The target was the B30.2/SPRY domain-containing protein from Streblomastix strix.

Target sequence: MKPKLPLNSPIALINQDPSDIEIIDMDGYKKKIIKKLYKWNTISLSQVLEDGIWEMESEFANDKHAAIGIVRDSHNLVVGKAAIESPNDQHTAILYNQSWGSGYVHCKGNNTPGKTGFKGNQKVKQQFDQGKGTLIFFIDGIQQPVYITGIKEKVRFIVSWYYANQSCIIHSLKKLAEPTTSHVANEVAVQW

Starting binder sequence: MSQKVKSKLITASFLFKPASDYFKDNYKENGEPNSEVVLEFLKELLEFLKAYLKYLKAKKKEKK

The two are predicted to dock like this:
Amino acid sequence: MKPKLPLNSPIALINQDPSDIEIIDMDGYKKKIIKKLYKWNTISLSQVLEDGIWEMESEFANDKHAAIGIVRDSHNLVVGKAAIESPNDQHTAILYNQSWGSGYVHCKGNNTPGKTGFKGNQKVKQQFDQGKGTLIFFIDGIQQPVYITGIKEKVRFIVSWYYANQSCIIHSLKKLAEPTTSHVANEVAVQW
Amino acid sequence: MSQKVKSKLITASFLFKPASDYFKDNYKENGEPNSEVVLEFLKELLEFLKAYLKYLKAKKKEKK
């Protein structure tokens, strides 16, 4: 009997404003998301993260303001509001890119400095582990020291942005058999 | 100083940053001010200034 290897899960997105967000199928399983207008928008994947270990890998086309993270599953994102803006702010956690928030991490209204934020053409990954209650970020394979802990509820992955002509490729969504995270120097746990 | 006050100021600055950058790039259209861009900028600037005043008041109390 062969062990089952992690496979790409379907990438489905909740698009509440089709005038602002275009979704393009790529390579049979990837999604490209194009930001069309200059306005706040936060979108989520439809996959509910309720057990196991989930990982999303993404890549932004340029340095325009963007972030990745999670939203509480029970929260309906308010169209036209930022992830860090009321009422979304109390239900989200995000890692800002360099141009927007200099690699800070927002968690439910609190902001924590991190390392350098991600930039265009970098692979940005987030790994949610229900058993540990953690959300951990990677930039170009490098685990980031600031992470979210204490997540004891269902969440969904999000992308939050403002600027037209930004785009994001979601390369993969995977359920992992085991975590690929480790303890890193100067790690900082941010309580959900 | 209250961590909540510092965090609200940081949040206000991160809400202001994209509007400020958009204003810088787009405030004129055909040599005239673009009213929608200017209004968005002024809205976010006002919110940032409110947060900054709260921060300064908190900092003044801490020195005493």
């Amino acid at each position: 009997m062969k062990p089952k290897l992690p496979l790409n899960s379907p990438i489905a997105l909740i698009n509440q404003d089709p005038s602002d967000i275009e979704i393009i199928d790529m390579d049979g399983y990837k999604k490209k998301i194009i930001k069309k207008l200059y306005k706040w928008n936060t979108i989520s994947l439809s996959q509910v993260l309720e057990d196991g270990i989930w990982e999303m890998e993404s890549e932004f086309a340029n340095d325009k303001h963007a972030a990745i993270g999670i939203v509480r599953d029970s929260h309906n994102l308010v169209v036209g509001k930022a992830a860090i803006e009321s009422p979304n702010d109390q239900h989200t956690a995000i890692l800002y890119n360099q141009s927007w928030g200099s690699g800070y991490v927002h968690c439910k209204g609190n902001n924590t400095p991190g390392k350098t934020g991600f930039k265009g053409n970098q692979k940005v990954k987030q790994q949610f582990d229900q058993g540990k209650g953690t959300l951990i970020f990677f930039i170009d394979g490098i685990q980031q020291p600031v992470y979210i802990t204490g997540i004891k509820e269902k969440v969904r992955f999000i992308v939050s942005w403002y600027y037209a002509n930004q785009s994001c490729i979601i390369h993969s969504l995977k359920k992992l058999a085991e975590p690929t995270t480790s303890h890193v120097a100067n790690e900082v746990a941010v309580q959900w | 100083m209250s961590q909540k006050v510092k965090s609200k100021l940081i949040t206000a600055s991160f809400l202001f940053k994209p509007a400020s950058d958009y204003f810088k790039d787009n405030y004129k259209e055909n040599g005239e001010p673009n009213s929608e861009v200017v209004l968005e900028f002024l809205k976010e600037l006002l919110e940032f200034l409110k947060a900054y005043l709260k921060y300064l008041k908190a900092k003044k109390k801490e020195k005493k």

All structures here were predicted, and every judgment of binding was computed from their interfaces rather than measured.

The first variant combined P18A and K61E. Pro18, in the binder's first helix, had packed against the target's Trp40, His65, Trp100 and Tyr162, while Lys61, in the second helix, had no lasting target contact. Following these substitutions, the binder was predicted to bind more tightly, and both were carried forward. Ala18 touched only Trp40 and Tyr162, Glu61 stayed off the interface, and the binder's Glu44 now lay near the target's like-charged Glu85. Replacing a helix-straining proline may have helped, though neither substitution was tested alone.

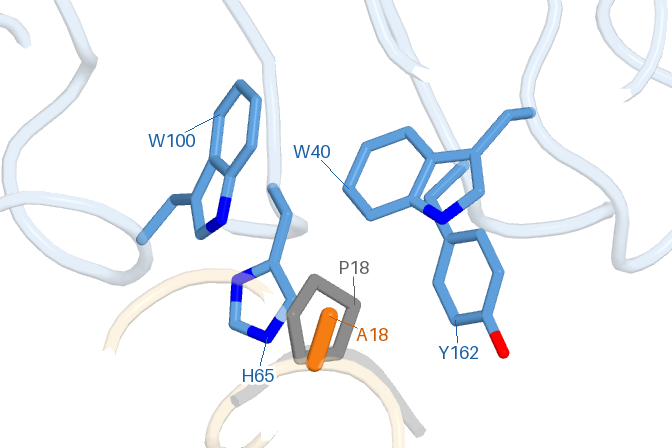
P18A with target Trp40, His65, Trp100 and Tyr162, showing the old side chain in gray, the new one in orange and target residues in blue. Only one of the repeated predictions is pictured each time, with dashes for its possible hydrogen bonds; some don't hold up in repeat predictions, and the text doesn't count them.

A18L and Y22L came next. Ala18 had rested on the target's Trp40 and Tyr162, and Tyr22, a turn further along, had packed on Tyr38 and Tyr162 while its backbone hydrogen-bonded to Tyr163. Against the best design so far, this variant ranked lower for predicted binding. Leu18 also reached His65 and Trp100, and Leu22 added packing on Tyr163. Crowding at 18 or the missing ring at 22 may have outweighed the extra contact.

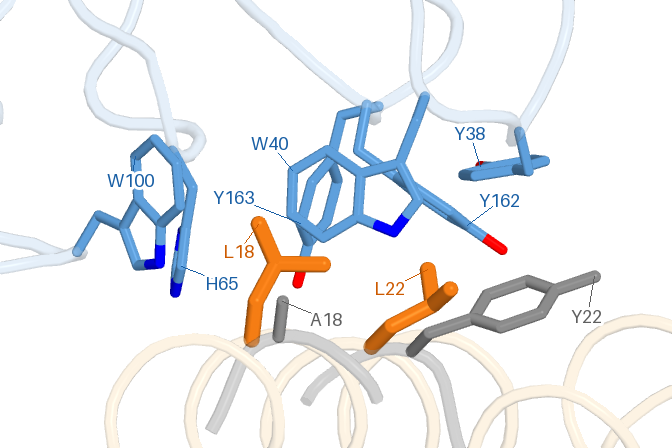
A18L and Y22L with target Tyr38, Trp40, His65, Trp100, Tyr162 and Tyr163.

F14S replaced a first-helix phenylalanine that had packed against the target's Tyr96, Trp100, Gly101 and Tyr104, with a backbone hydrogen bond to Trp100. The change hurt predicted binding badly. Ser14 made only a hydrogen bond to Trp100, and the binder's Asp21 and Asp25 lost their bonds to His65 and Tyr163 respectively, although Asp21 gained one to Tyr163. A small polar group probably left this aromatic pocket unfilled.

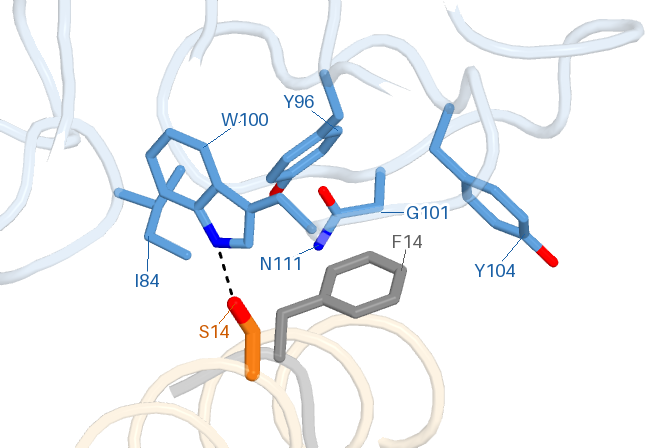
F14S with target Ile84, Tyr96, Trp100, Gly101, Tyr104 and Asn111.

L15H was paired with Y22E. The binder's Leu15 had lain against the target's Trp40, Ile84 and Glu85, and Tyr22 against Tyr38 and Tyr162. With both applied, the association was expected to weaken greatly. The binder could not be placed reliably on the target, so no new contacts could be read. Making both packing residues more polar may have removed too much hydrophobic surface, but their effects could not be separated.

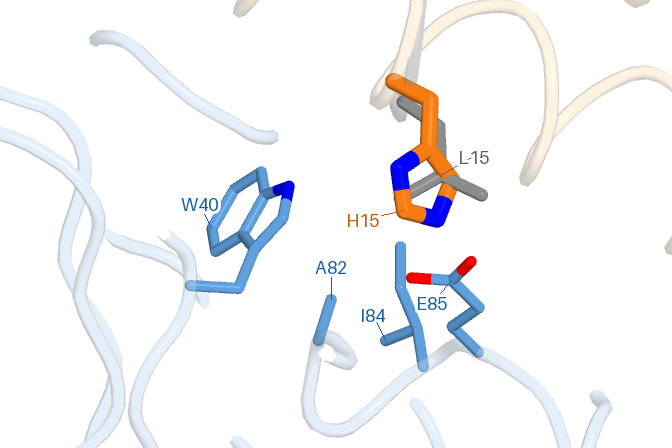
L15H with target Trp40, Ala82, Ile84 and Glu85.

D21Q and D25M removed acidic groups further along the first helix. Asp21 had packed on and hydrogen-bonded to the target's His65, with a backbone bond to Tyr163, while Asp25 had formed a salt bridge with the target's Lys64 and a hydrogen bond to Tyr163. When these were introduced, the modelled complex was weaker. Gln21 packed on Tyr163, and Met25 only grazed Tyr38 and Lys64. A new bond from the backbone of the binder's Ala18 to Tyr163 apparently did not make up for the lost polar pairings.

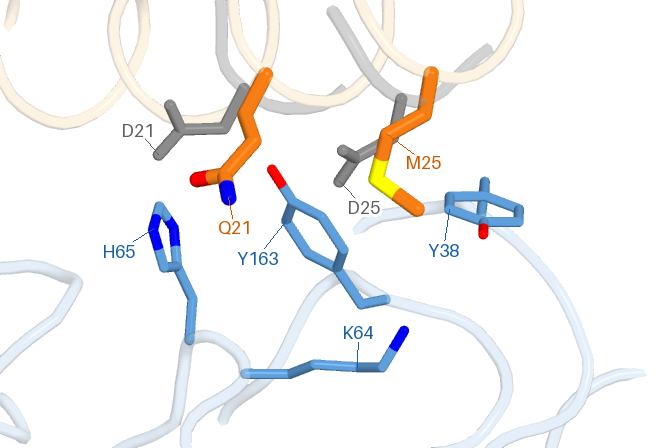
D21Q and D25M with target Tyr38, Lys64, His65 and Tyr163.

F14Q put an amide where the binder's ring had sat among the target's Tyr96, Trp100, Gly101 and Tyr104. Following this substitution, the binder was predicted to bind far less tightly, and no dependable bound arrangement emerged. Glutamine was longer than serine, but its polar tip was probably still a poor match for a site lined with aromatic rings.

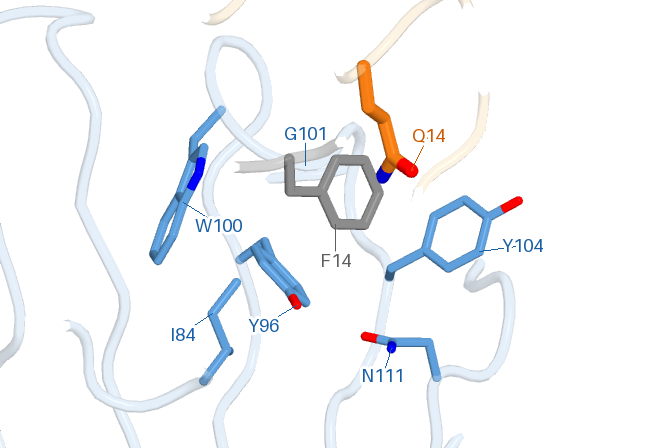
F14Q, laid onto the earlier design's pose, with target Ile84, Tyr96, Trp100, Gly101, Tyr104 and Asn111.

Another variant joined T11E and N26L, both in the first helix. Thr11 had packed on the target's Ile84 and hydrogen-bonded to Asn111, and Asn26 had touched Tyr38. Compared with the best design so far, it placed lower in computed binding. Glu11 kept Ile84 but lost the bond to Asn111 and approached the target's Asp89, while Leu26 found no consistent partner. The binder's Ser7 also lost its backbone bond to Asn111. Lost hydrogen bonds and charge repulsion plausibly outweighed a new salt bridge between the binder's Lys8 and Asp89.

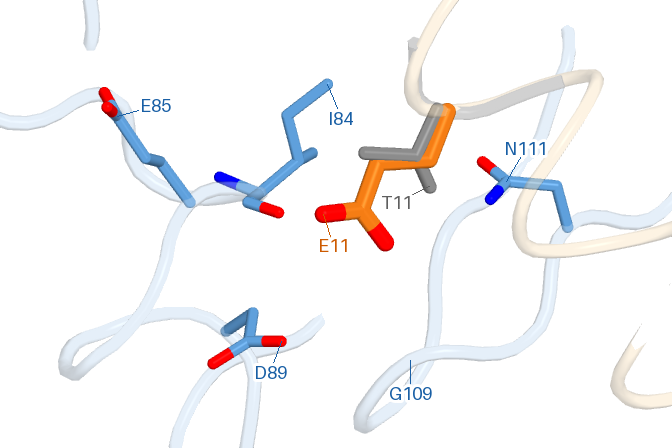
T11E with target Ile84, Glu85, Asp89, Gly109 and Asn111.

D21G removed the binder side chain that had packed on and hydrogen-bonded to the target's His65. The change was roughly neutral for predicted binding and was not kept. Gly21 just brushed Tyr163, but the binder's Lys17 now packed on His65, and Asp25 exchanged Tyr163 for a hydrogen bond and packing with Tyr38. The binder's Ser7 lost hydrogen bonds to Gly109 and Asn111. Asp21 therefore seemed dispensable, perhaps because its neighbors compensated.

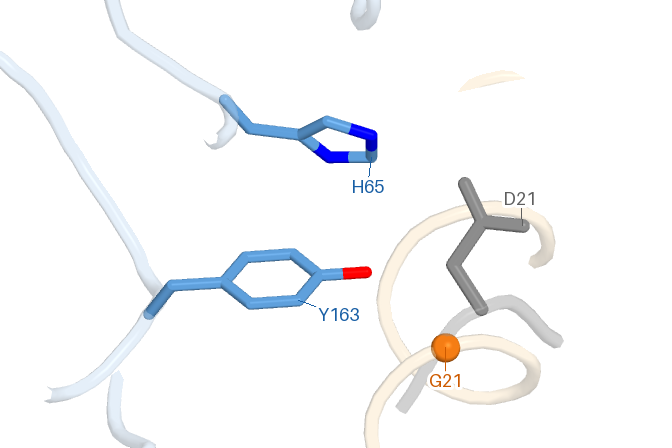
D21G with target His65 and Tyr163.

D25T altered the binder aspartate that had paired with the target's Lys64 and hydrogen-bonded to Tyr163. With it applied, contact with the target was expected to weaken. Thr25 made no persistent contact, suggesting that a neutral hydroxyl could not stand in for the carboxylate.

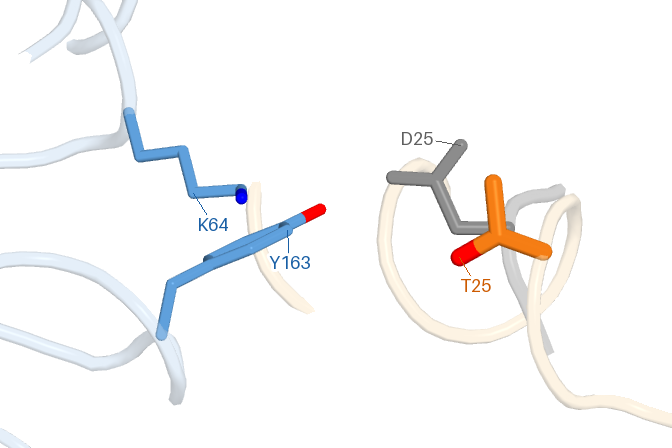
D25T with target Lys64 and Tyr163.

F14L was combined with D25S. The binder's Phe14 had occupied the pocket around the target's Trp100, and Asp25 had engaged Lys64 and Tyr163. Once both were introduced, the predicted complex was weaker. Leu14 kept Tyr96, Trp100 and Gly101 and gained Ile84, but lost Tyr104, while Ser25 held no contact. The penalty was milder than with serine or glutamine at 14, so leucine may have been a partial hydrophobic replacement. Its own cost could not be separated from that of D25S.

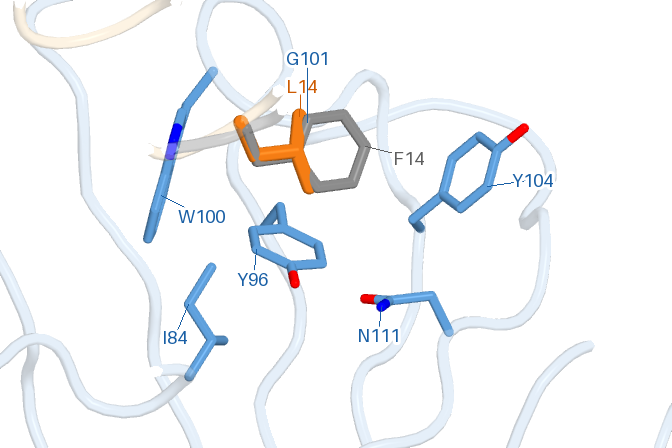
F14L with target Ile84, Tyr96, Trp100, Gly101, Tyr104 and Asn111.

D25I placed a branched hydrophobic side chain where the binder's aspartate had met the target's Lys64 and Tyr163. Following this substitution, the binder was expected to bind less tightly. Ile25 packed on Tyr163 but could form neither the salt bridge nor the hydrogen bond. Together with the threonine result, this suggested that the site preferred a carboxylate to added packing.

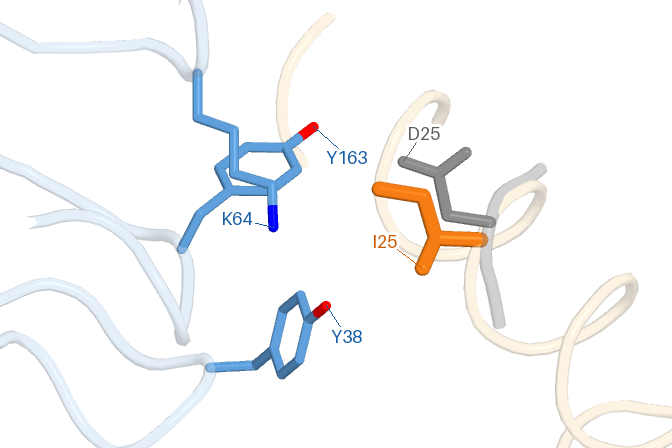
D25I with target Tyr38, Lys64 and Tyr163.

F14R brought a long, positive side chain to the binder position that had contacted the target's Tyr96, Trp100, Gly101 and Tyr104. Set against the best design so far, the variant ranked far lower for predicted binding. Arg14 packed on Tyr96 and Trp100 and added a hydrogen bond to the Trp100 backbone, but lost Gly101 and Tyr104. That bond probably could not repay the poorer fit and the cost of partly burying a charge.

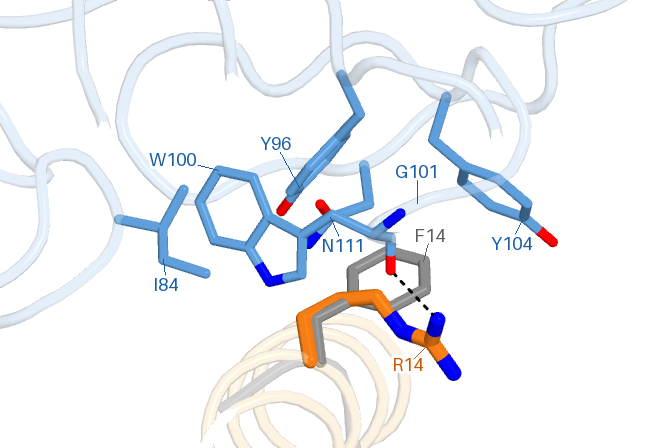
F14R with target Ile84, Tyr96, Trp100, Gly101, Tyr104 and Asn111.

F14W enlarged the binder's ring in the same pocket of target Tyr96, Trp100, Gly101 and Tyr104. The change was computed to hurt binding severely. Trp14 retained all of phenylalanine's partners, so its own contacts did not explain the drop. Elsewhere, the binder's Ile10 lost Tyr104 and Ser7 lost its backbone bond to Asn111, while Tyr22 gained packing on Tyr163. The larger ring may have pushed the start of the helix out of position.

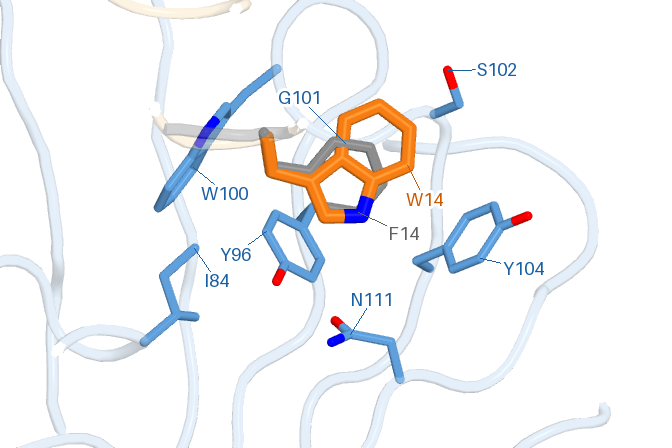
F14W with target Ile84, Tyr96, Trp100, Gly101, Ser102, Tyr104 and Asn111.

F14A and L15M changed adjacent binder residues. Phe14 had filled the target's aromatic pocket, and Leu15 had packed on Trp40, Ile84 and Glu85. When both were applied, the interaction was predicted to weaken. Ala14 touched only Trp100, Met15 kept leucine's partners and added Ala82, and the binder's Asp25 lost its bond to Tyr163. The emptied pocket was the likely cost. The drop was smaller than for F14S, possibly because alanine was nonpolar and favored a helix or because methionine compensated, but L15M was never tested alone.

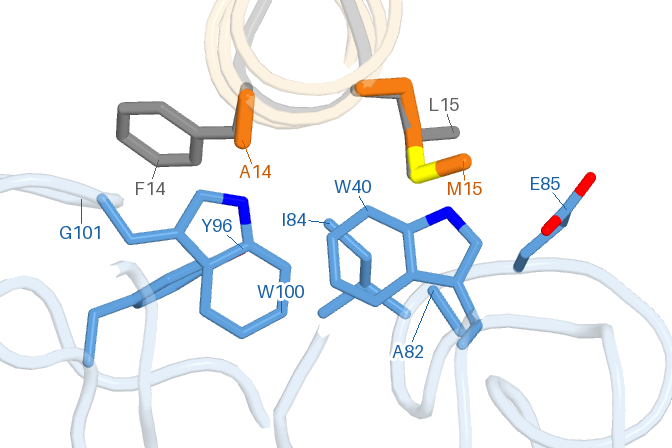
F14A and L15M with target Trp40, Ala82, Ile84, Glu85, Tyr96, Trp100 and Gly101.

Y22R replaced the binder tyrosine that had packed on the target's Tyr38 and Tyr162 and bonded through its backbone to Tyr163. With it introduced, the modelled complex was tighter, and this variant became the best design so far. Arg22 preserved the packing and hydrogen-bonded to the backbone of Tyr38. The binder's Asp25 moved its hydrogen bond from Tyr163 to Tyr38, while Ser7 lost bonds to Gly109 and Asn111. Arginine probably suited this loop because it could both lie along the rings and donate a hydrogen bond, a combination that leucine and glutamate lacked.

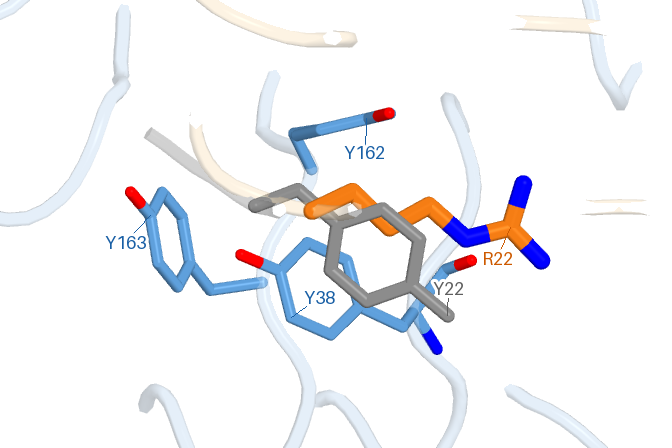
Y22R with target Tyr38, Tyr162 and Tyr163.

On that new background, A18E replaced the binder's small side chain against the target's Trp40 and Tyr162. Following the substitution, binding was predicted to be less tight. Glu18 additionally touched His65. The binder's Asp25 traded its bond to Tyr38 for a salt bridge with Lys64, and the binder's Lys17 and Arg22 gained bonds to Ser99 and Tyr163 respectively. Despite those gains, a larger, charged group probably fitted poorly among the rings, consistent with proline and leucine also appearing in lower-ranked designs than alanine.

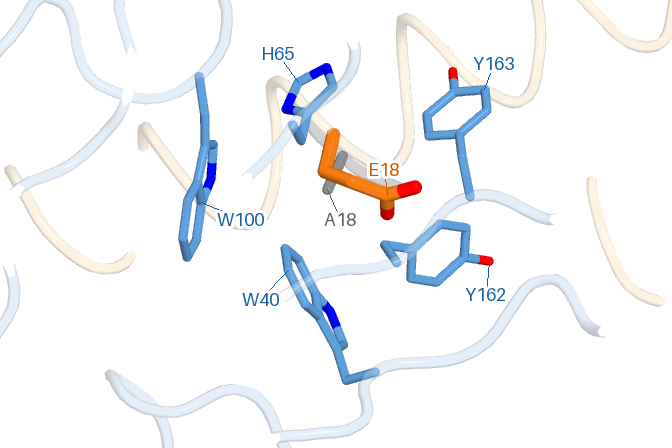
A18E with target Trp40, His65, Trp100, Tyr162 and Tyr163.

E44K reversed a charge in the binder's second helix, where Glu44 had sat close to the target's Glu85. Benchmarked against the best design so far, the variant ranked higher for predicted binding and was kept. Lys44 formed a salt bridge with Glu85, taking over from the binder's Lys43. The backbone of the binder's Ala18 gained a bond to Tyr162, and Leu15 lost its packing on Trp40. Removing a repulsion while preserving a salt bridge was the likeliest source of the gain.

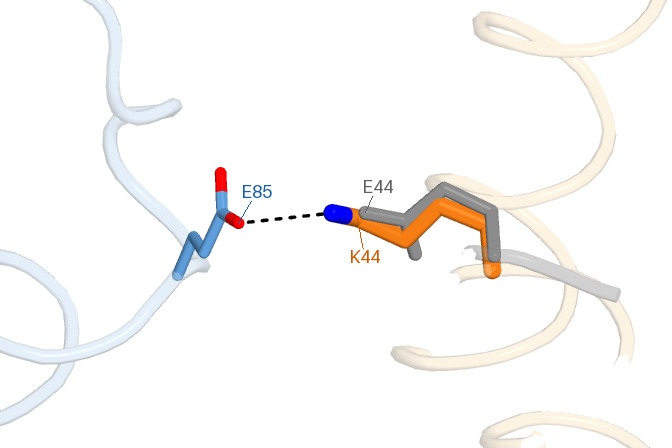
E44K with target Glu85.

The best design overall carried P18A, Y22R, E44K and K61E. It ranked far above the starting binder for predicted binding, and its interface was modelled with confidence.

Final binder sequence: MSQKVKSKLITASFLFKAASDRFKDNYKENGEPNSEVVLEFLKKLLEFLKAYLKYLKAKKEEKK

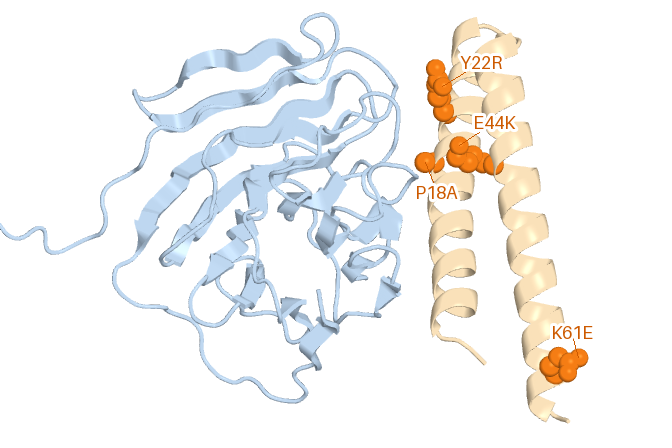
The whole final complex, with the target in pale blue, the binder in pale orange and side chains that differ from the start as orange spheres.

For this target, the predictions favored a binder whose first helix was anchored by Phe14 among the target's Tyr96, Trp100, Gly101 and Tyr104. Serine, glutamine, arginine and even tryptophan were very costly there, and variants with leucine or alanine also fell short. Around that anchor, the binder's Ser7 and Thr11 hydrogen-bonded to Asn111, Ile10 packed on Tyr104 and Asn111, and Leu15 covered Ile84 and Glu85. Paired substitutions gave weaker grounds for avoiding an acid at 11 and a polar residue at 15.

Further along the binder, the predictions preferred a small alanine at 18 against the target's Trp40 and Tyr162, with no bulk or charge. They favored arginine at 22, packing on Tyr38 and Tyr162 and bonding to the Tyr38 backbone. Aspartate at 25 outranked the neutral replacements, all tried before Y22R, while position 21 tolerated glycine. On the second helix, lysine at 44 was favored over an acid facing the target's Glu85. Like charges remained between the binder's Glu40 and the target's Glu85, and between the binder's Lys43 and the target's Lys81, and relieving them was not tested.